A glycine lay exposed on the target helix at the heart of this site, leaving a patch with no side chain among charged and aromatic neighbours. The target was a DUF222 domain-containing protein, and its partner a 63-residue helical minibinder.

Target sequence: MSDDREKMLADHRRPEGVSDETVEAVGSVSEALEWVERARGALYNFHQMMGRADLTLGEAADALRDAGHPDEADELERNVVGRNVLEGRWTFQIVEDFDDGYWTTVRDHERRIRERLMDGRRHVFEAEMKEDRRTHGRRGHEARP

Starting binder: SEYSREELLAIVRALAEDIRERLGDDPFVMQTVNGLERMAEETDSPDVVEFFVEMLLNIAENN

Here is the predicted structure of the unmutated complex.
């Protein structure tokens, strides 16, 4: 039983000689990546909802025409149906550009920083905060003679 | 997050399965649900998985 806790703590313990400032700074990089991850989920959702909206608008134009409103149908078809959400871009291109560029870049840099400065160990700052609250100790901040 | 990543991921999988059973004929919902499940499996952060749980709950409630 204590072996499992000891292994978990070791996997998230700061490497020897790593300062408090470095632990916090690397933790901030990982936190920024988490916001990017949330935003990526929202971007995928946006892309799919815009595809559905465009399909529904085409159906609405057809329905307007069938109901005797050809001028309104023509206006939707001419000005809205199939229109790029951003000028010059399909929403799938926005997703592809994000995934291939920004997402890959930020993810890879977070990993490299963590590898270089924290031996690739994950959630060290978070684990130390949780252990500090549990014990009221400042394990990661304690000074040693 | 109060819950572990693994607990939250189990919730994501259950929600995705429920949505697939009820709304599997809707390709737009399925594209979003499948994407969110993949992203939840990829992230190390329980807070990010929890955000995706909230998104999936919203999809389930509004469809």
């Amino acid at each position: 039983m204590s072996d499992d806790r000891e292994k978990m703590l070791a996997d998230h313990r700061r490497p020897e000689g790593v300062s408090d400032e470095t632990v916090e700074a690397v933790g901030s990089v990982s936190e920024a990546l988490e916001w990017v991850e949330r935003a990526r989920g929202a971007l995928y959702n946006f892309h799919q909802m815009m595809g559905r909206a465009d399909l529904t608008l085409g159906e609405a134009a057809d329905a307007l025409r069938d109901a005797g409103h050809p001028d309104e149908a023509d206006e939707l078809e001419r000005n809205v149906v199939g229109r790029n959400v951003l000028e010059g871009r399909w929403t799938f291109q926005i997703v592809e550009d994000f995934d291939d560029g920004y997402w890959t870049t930020v993810r890879d840099h977070e990993r490299r920083i963590r590898e270089r400065l924290m031996d690739g160990r994950r959630h060290v700052f978070e684990a130390e905060m949780k252990e500090d609250r549990r014990t009221h100790g400042r394990r990661g901040h304690e000074a040693r003679p | 997050s109060e819950y572990s990543r693994e607990e939250l991921l189990a919730i994501v999988r259950a929600l995705a399965e429920d949505i697939r059973e009820r709304l599997g004929d809707d390709p737009f919902v399925m594209q979003t649900v499948n994407g969110l499940e993949r992203m939840a499996e990829e992230t190390d952060s329980p807070d990010v998985v929890e955000f995706f749980v909230e998104m999936l709950l919203n999809i389930a409630e509004n469809n």

Binder helices 2 and 3 covered that glycine, target G41, while their connecting loop met target E34, E37 and R122. All structures and outcomes here came from prediction, not measurement. Each design added substitutions to the best binder so far, the incumbent, and only an improvement replaced it.

## Design 1

D18Y/L23F/N58D changed residues in helices 1 and 3 with no steady target contact. With these substitutions, the predicted complex held about as before, and the starting binder remained the incumbent. The replacements also stayed off the target, which probably explained the tolerance.

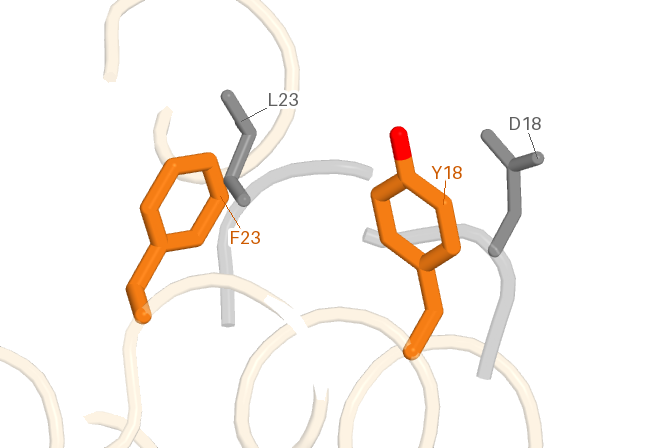
D18Y and L23F, with old side chains gray and new ones orange; target residues, blue elsewhere, were too distant to draw. Dashes in these pictures mark polar contacts in a single prediction; the discussion ignores those that don't recur across predictions.

## Design 2

T32S/M39D/V48Y altered binder T32, which lay against target N45; M39, against target R40, G41 and Y44; and V48, against target E34, E37 and R38. In this variant, the predicted interaction was greatly weakened. No reliable pose emerged. A buried carboxylate or an oversized tyrosine may have disrupted the fit.

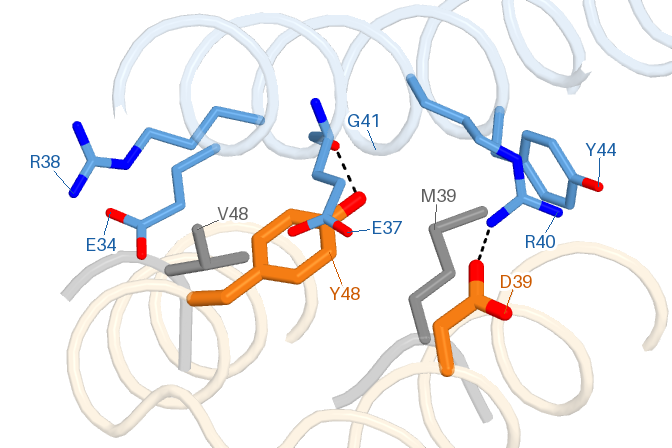
V48Y and M39D with target E34, E37, R38, R40, G41 and Y44.

## Design 3

F28W/F52Y replaced two rings, the first touching target Q48, G51 and L55, the second target E37 and G41. The predicted effect on binding was an improvement, and both were kept. Binder W28 covered target Q48, G51 and R52, while Y52 hydrogen-bonded to the target's E37 backbone. The broader ring, the added hydroxyl or both could have helped.

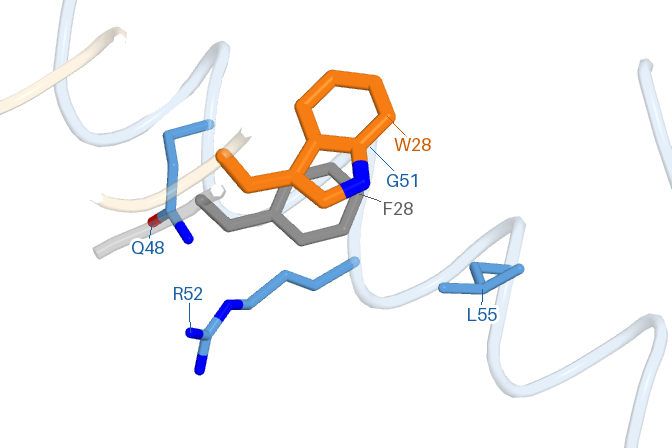
F28W with target Q48, G51, R52 and L55.

## Design 4

D44I/F51K removed a salt bridge to target R122 and a ring resting on target R38. With these in the binder, predicted affinity fell sharply. The binder could not be placed reliably. Besides the lost charge pair, lysine beside the target's arginine may have been repulsive.

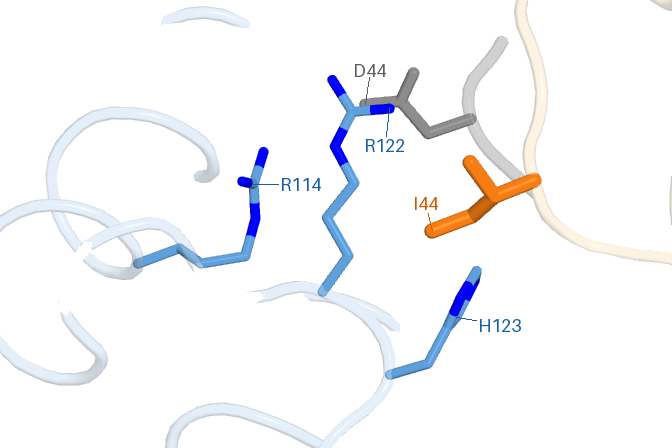
D44I with target R114, R122 and H123.

## Design 5

T43V/Y52F removed the hydroxyls from two residues hydrogen-bonded to target E37. The predicted outcome for engagement was a loss. Binder V43 still touched target E37, and F52 target G41, but both bonds vanished, as did binder E42's salt bridge to target R40. Shape alone apparently could not replace the polar contacts.

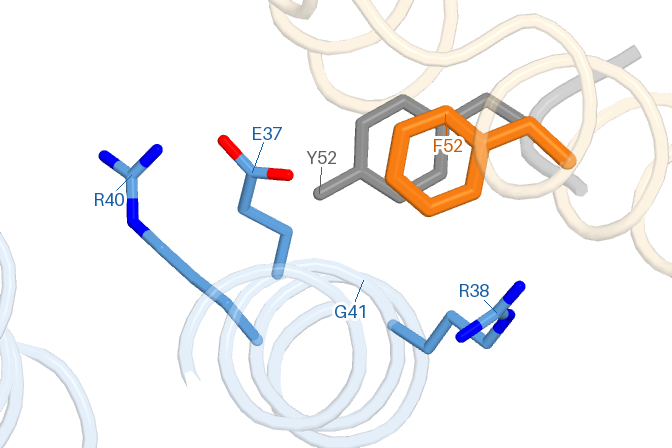
Y52F with target E37, R38, R40 and G41.

## Design 6

A10E/Q31F/M39A changed binder A10, outside the interface; Q31, hydrogen-bonded to target Y44 and H47; and M39, against target R40 and Y44. Owing to this set, the modelled complex strengthened, giving a new incumbent. Binder F31 nestled among target Y44, H47, F92 and V95, while A39 still touched target R40. Burying a ring in that largely nonpolar cluster plausibly helped, though its contribution was not isolated.

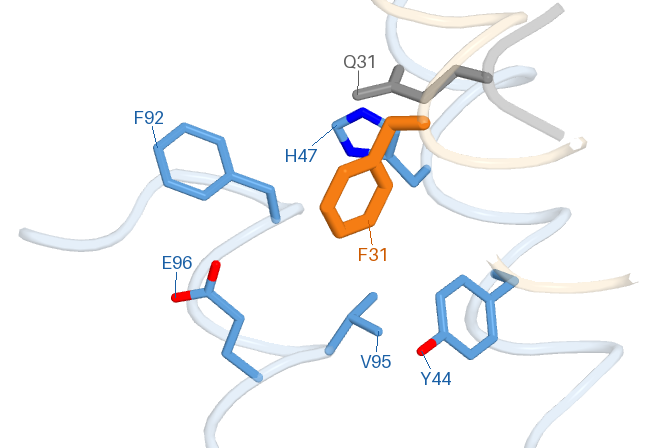
Q31F with target Y44, H47, F92, V95 and E96.

## Design 7

Y52S/M55S/N62W replaced binder Y52, on target E37 and G41; M55, on target G41 and A42; and N62, whose backbone bonded to target R52. This variant's predicted interaction was much weaker. Binder S52 lost contact, S55 hydrogen-bonded to target N45, and W62 reached target M49. The small serines probably left the glycine patch poorly covered.

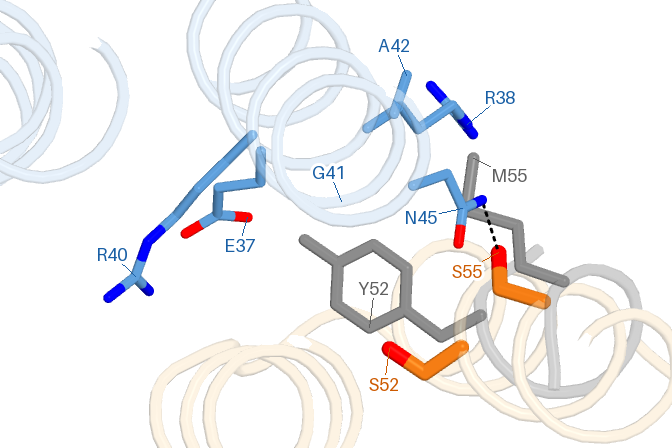
M55S and Y52S with target E37, R38, R40, G41, A42 and N45.

## Design 8

L36E/I59N made two hydrophobic residues polar, the leucine on target G41 and Y44 and the isoleucine on target Q48. Against the incumbent, the effect was a large reduction in predicted binding. No dependable pose was found. Burying glutamate against glycine, which offers no countercharge, was a likely cost.

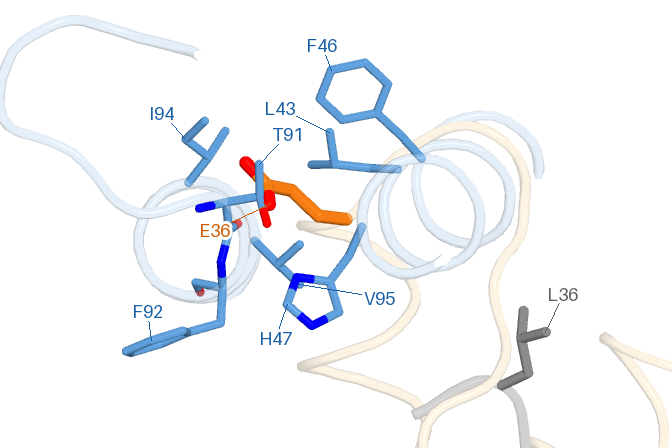
L36E laid onto the earlier design's pose, with target L43, F46, H47, T91, F92, I94 and V95.

## Design 9

T32L/T43K/S45N replaced hydrogen-bonding residues: binder T32 bonded to the backbone of target Y44 and Q48, T43 to target E37, and S45 to target E34. When these went in, predicted affinity dropped steeply. The pose was uncertain, but the larger side chains may not have fitted where short hydroxyl-bearing ones had.

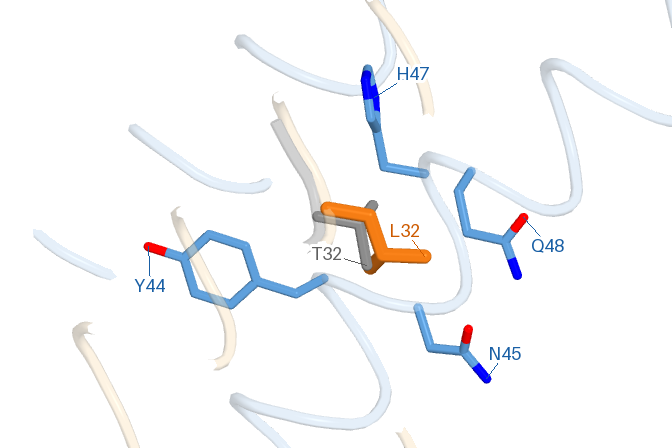
T32L laid onto the earlier design's pose, with target Y44, N45, H47 and Q48.

## Design 10

L36F/D44Y put rings in place of the leucine on target G41 and Y44 and the aspartate paired with target R122. The result was a loss in computed engagement. Binder F36 additionally reached target N45, and the new tyrosine leaned on target R122 without a salt bridge. Binder F31 also left target Y44, so lost charge pairing or shifted packing could have been responsible.

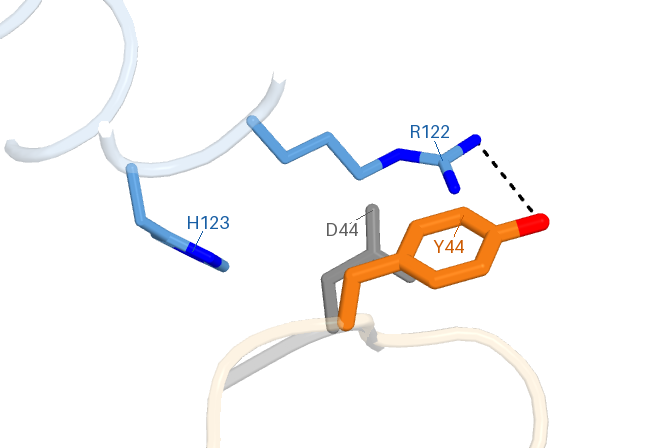
D44Y with target R122 and H123.

## Design 11

E42K/V48I/F51A changed binder E42, salt-bridged to target R40 and touching W103; V48, on target E34 and E37; and F51, on target R38. Owing to these, the modelled complex weakened greatly. It had no trustworthy pose. Charge reversal beside target R40 and the missing ring were both plausible causes.

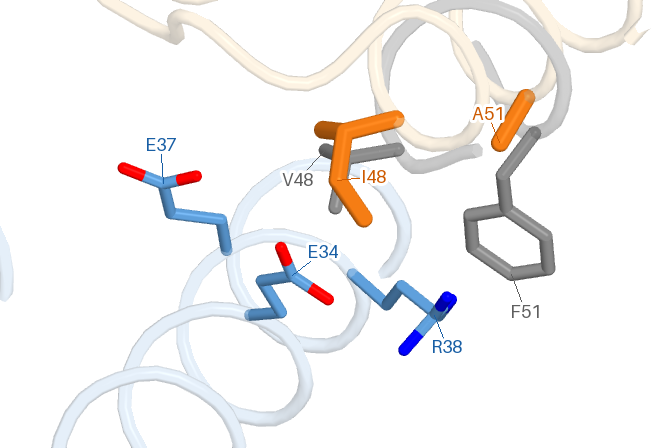
V48I and F51A with target E34, E37 and R38.

## Design 12

F31L/A39G/D44V altered the ring in the target's Y44, H47, F92 and V95 cluster, the alanine on target R40, and the aspartate paired with target R122. Here the predicted interaction was severely weakened. Binder L31 reached only target Y44, G39 merely grazed the target, and V44 touched target R122 and H123 without charge pairing. Thinner packing and lost salt bridges likely added up.

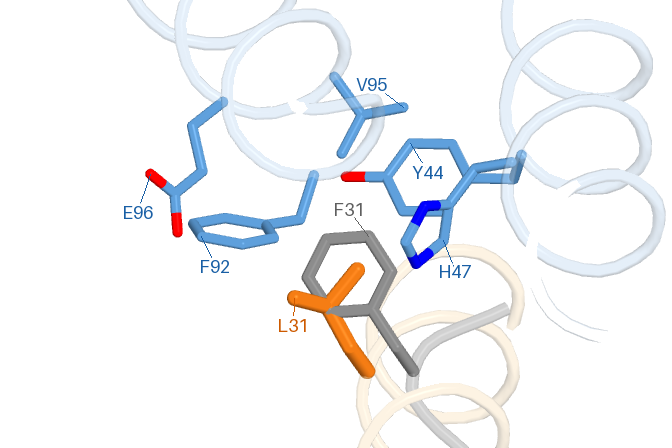
F31L with target Y44, H47, F92, V95 and E96.

## Design 13

E42F/D44A removed the carboxylates paired with target R40 and R122. The effect on predicted binding, relative to the incumbent, was a large reduction. No convincing pose remained, suggesting that one or both salt bridges helped position the binder.

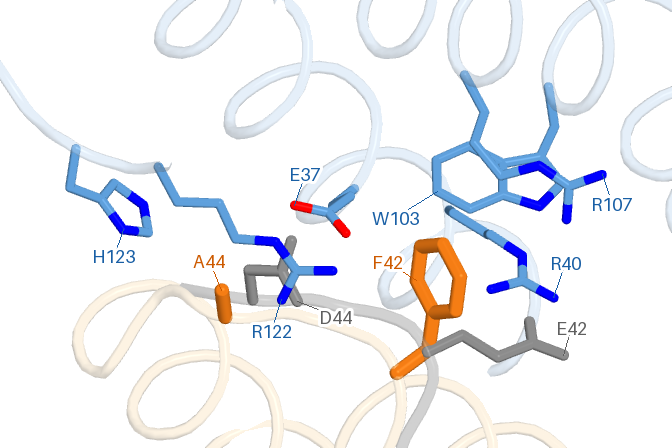
E42F and D44A with target E37, R40, W103, R107, R122 and H123.

## Design 14

M55I/L57I changed the methionine on target G41 and A42 and a leucine with no steady target contact. With both installed, predicted affinity rose, and this design became the incumbent. Binder I55 sat on target G41 and N45, while I57 stayed off the target. A less flexible, branched side chain may have suited the glycine patch, but the contacts gave no clear explanation.

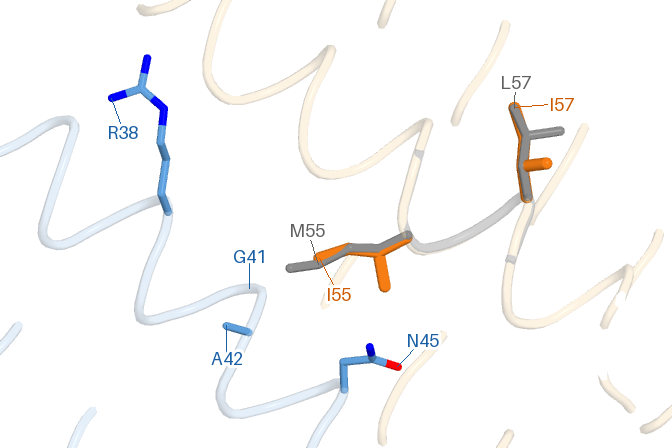
M55I and L57I with target R38, G41, A42 and N45.

## Design 15

D47Q/I59Q replaced an aspartate that grazed target R38 and an isoleucine resting on target Q48. For predicted engagement, the outcome was a loss. Both glutamines only brushed the target, and binder T32 lost its bond to the target's Q48 backbone. Looser packing there was a possible reason.

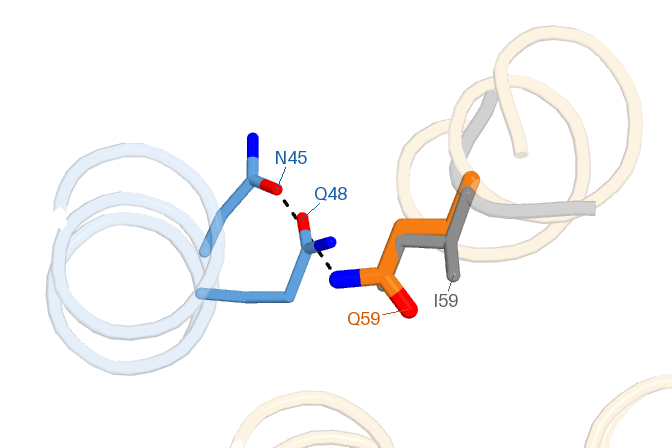
I59Q with target N45 and Q48.

## Design 16

E42K/N63Y changed the glutamate on target R40 and W103 and the terminal asparagine hydrogen-bonded to target R52. Owing to this pair, the predicted complex weakened. Binder Y63 bonded to target Q48 and lay against R52, but K42 made no steady contact. The lost salt bridge probably outweighed any gain at the terminus.

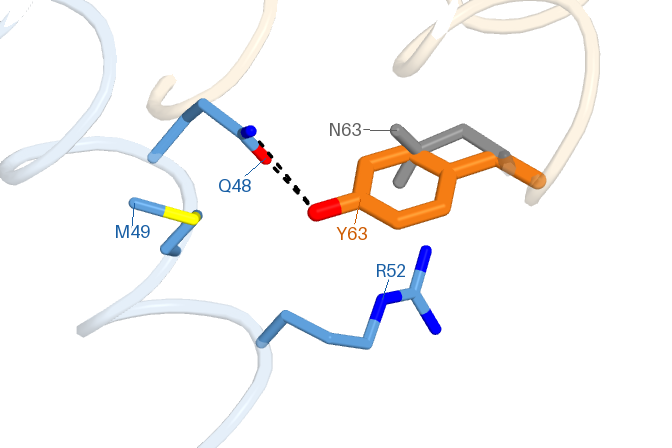
N63Y with target Q48, M49 and R52.

## Design 17

F31Q/A39M/Y52F restored starting residues where the incumbent met the target's aromatic cluster, R40 and E37 backbone, respectively. In this variant, the modelled interaction was greatly weakened. Binder Q31 kept only a hydrogen bond to target H47, M39 spread over target R40, G41 and Y44, and F52 lacked the backbone bond. This supported the earlier gains without separating their causes.

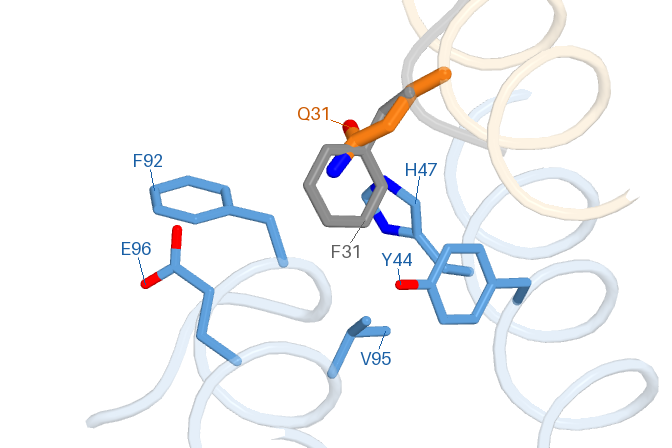
F31Q with target Y44, H47, F92, V95 and E96.

## Design 18

W28Q/V48Q replaced the tryptophan on target H47 and G51 and the valine on target E34 and E37. Judged against the incumbent, predicted binding was much reduced. Binder Q28 scarcely reached the target, and binder Q48 shifted onto target E37 and R38. Flexible polar side chains apparently replaced nonpolar packing poorly at one or both positions.

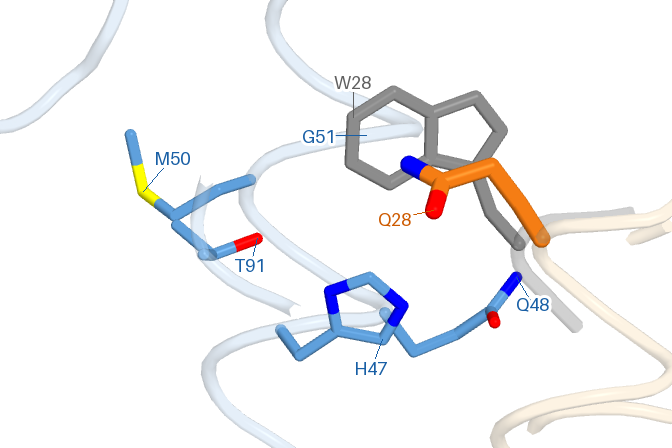
W28Q with target H47, Q48, M50, G51 and T91.

## The final binder

Design 14 was best overall, with far better predicted binding than the start. It carried A10E/F28W/Q31F/M39A/F52Y/M55I/L57I.

Final sequence: SEYSREELLEIVRALAEDIRERLGDDPWVMFTVNGLERAAEETDSPDVVEFYVEILINIAENN

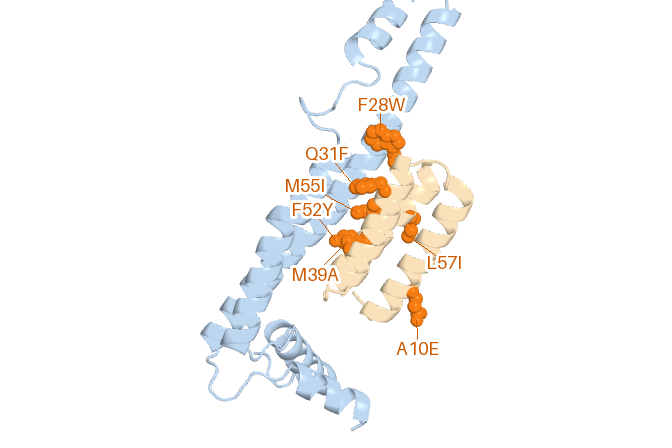
The final complex, with the target pale blue, the binder pale orange and side chains differing from the start as orange spheres.

Because substitutions came in groups, preferences at single positions remained inferences. The predictions favored a nonpolar cover for target G41, made of binder L36, I55 and Y52, whose hydroxyl also reached the target's E37 backbone. They favored aromatics at binder 31, in the cluster around target F92, and 28, over target G51, with alanine at 39 and hydrophobic residues at 48, 51 and 59.

Around this core, they favored acids at binder 42 and 44, facing target R40 and R122, and short hydrogen-bonding side chains at binder 32, 43 and 45. The changes to avoid, by these predictions, were removing or reversing those charges, enlarging the short polar residues, and putting charged or small polar side chains into the nonpolar core.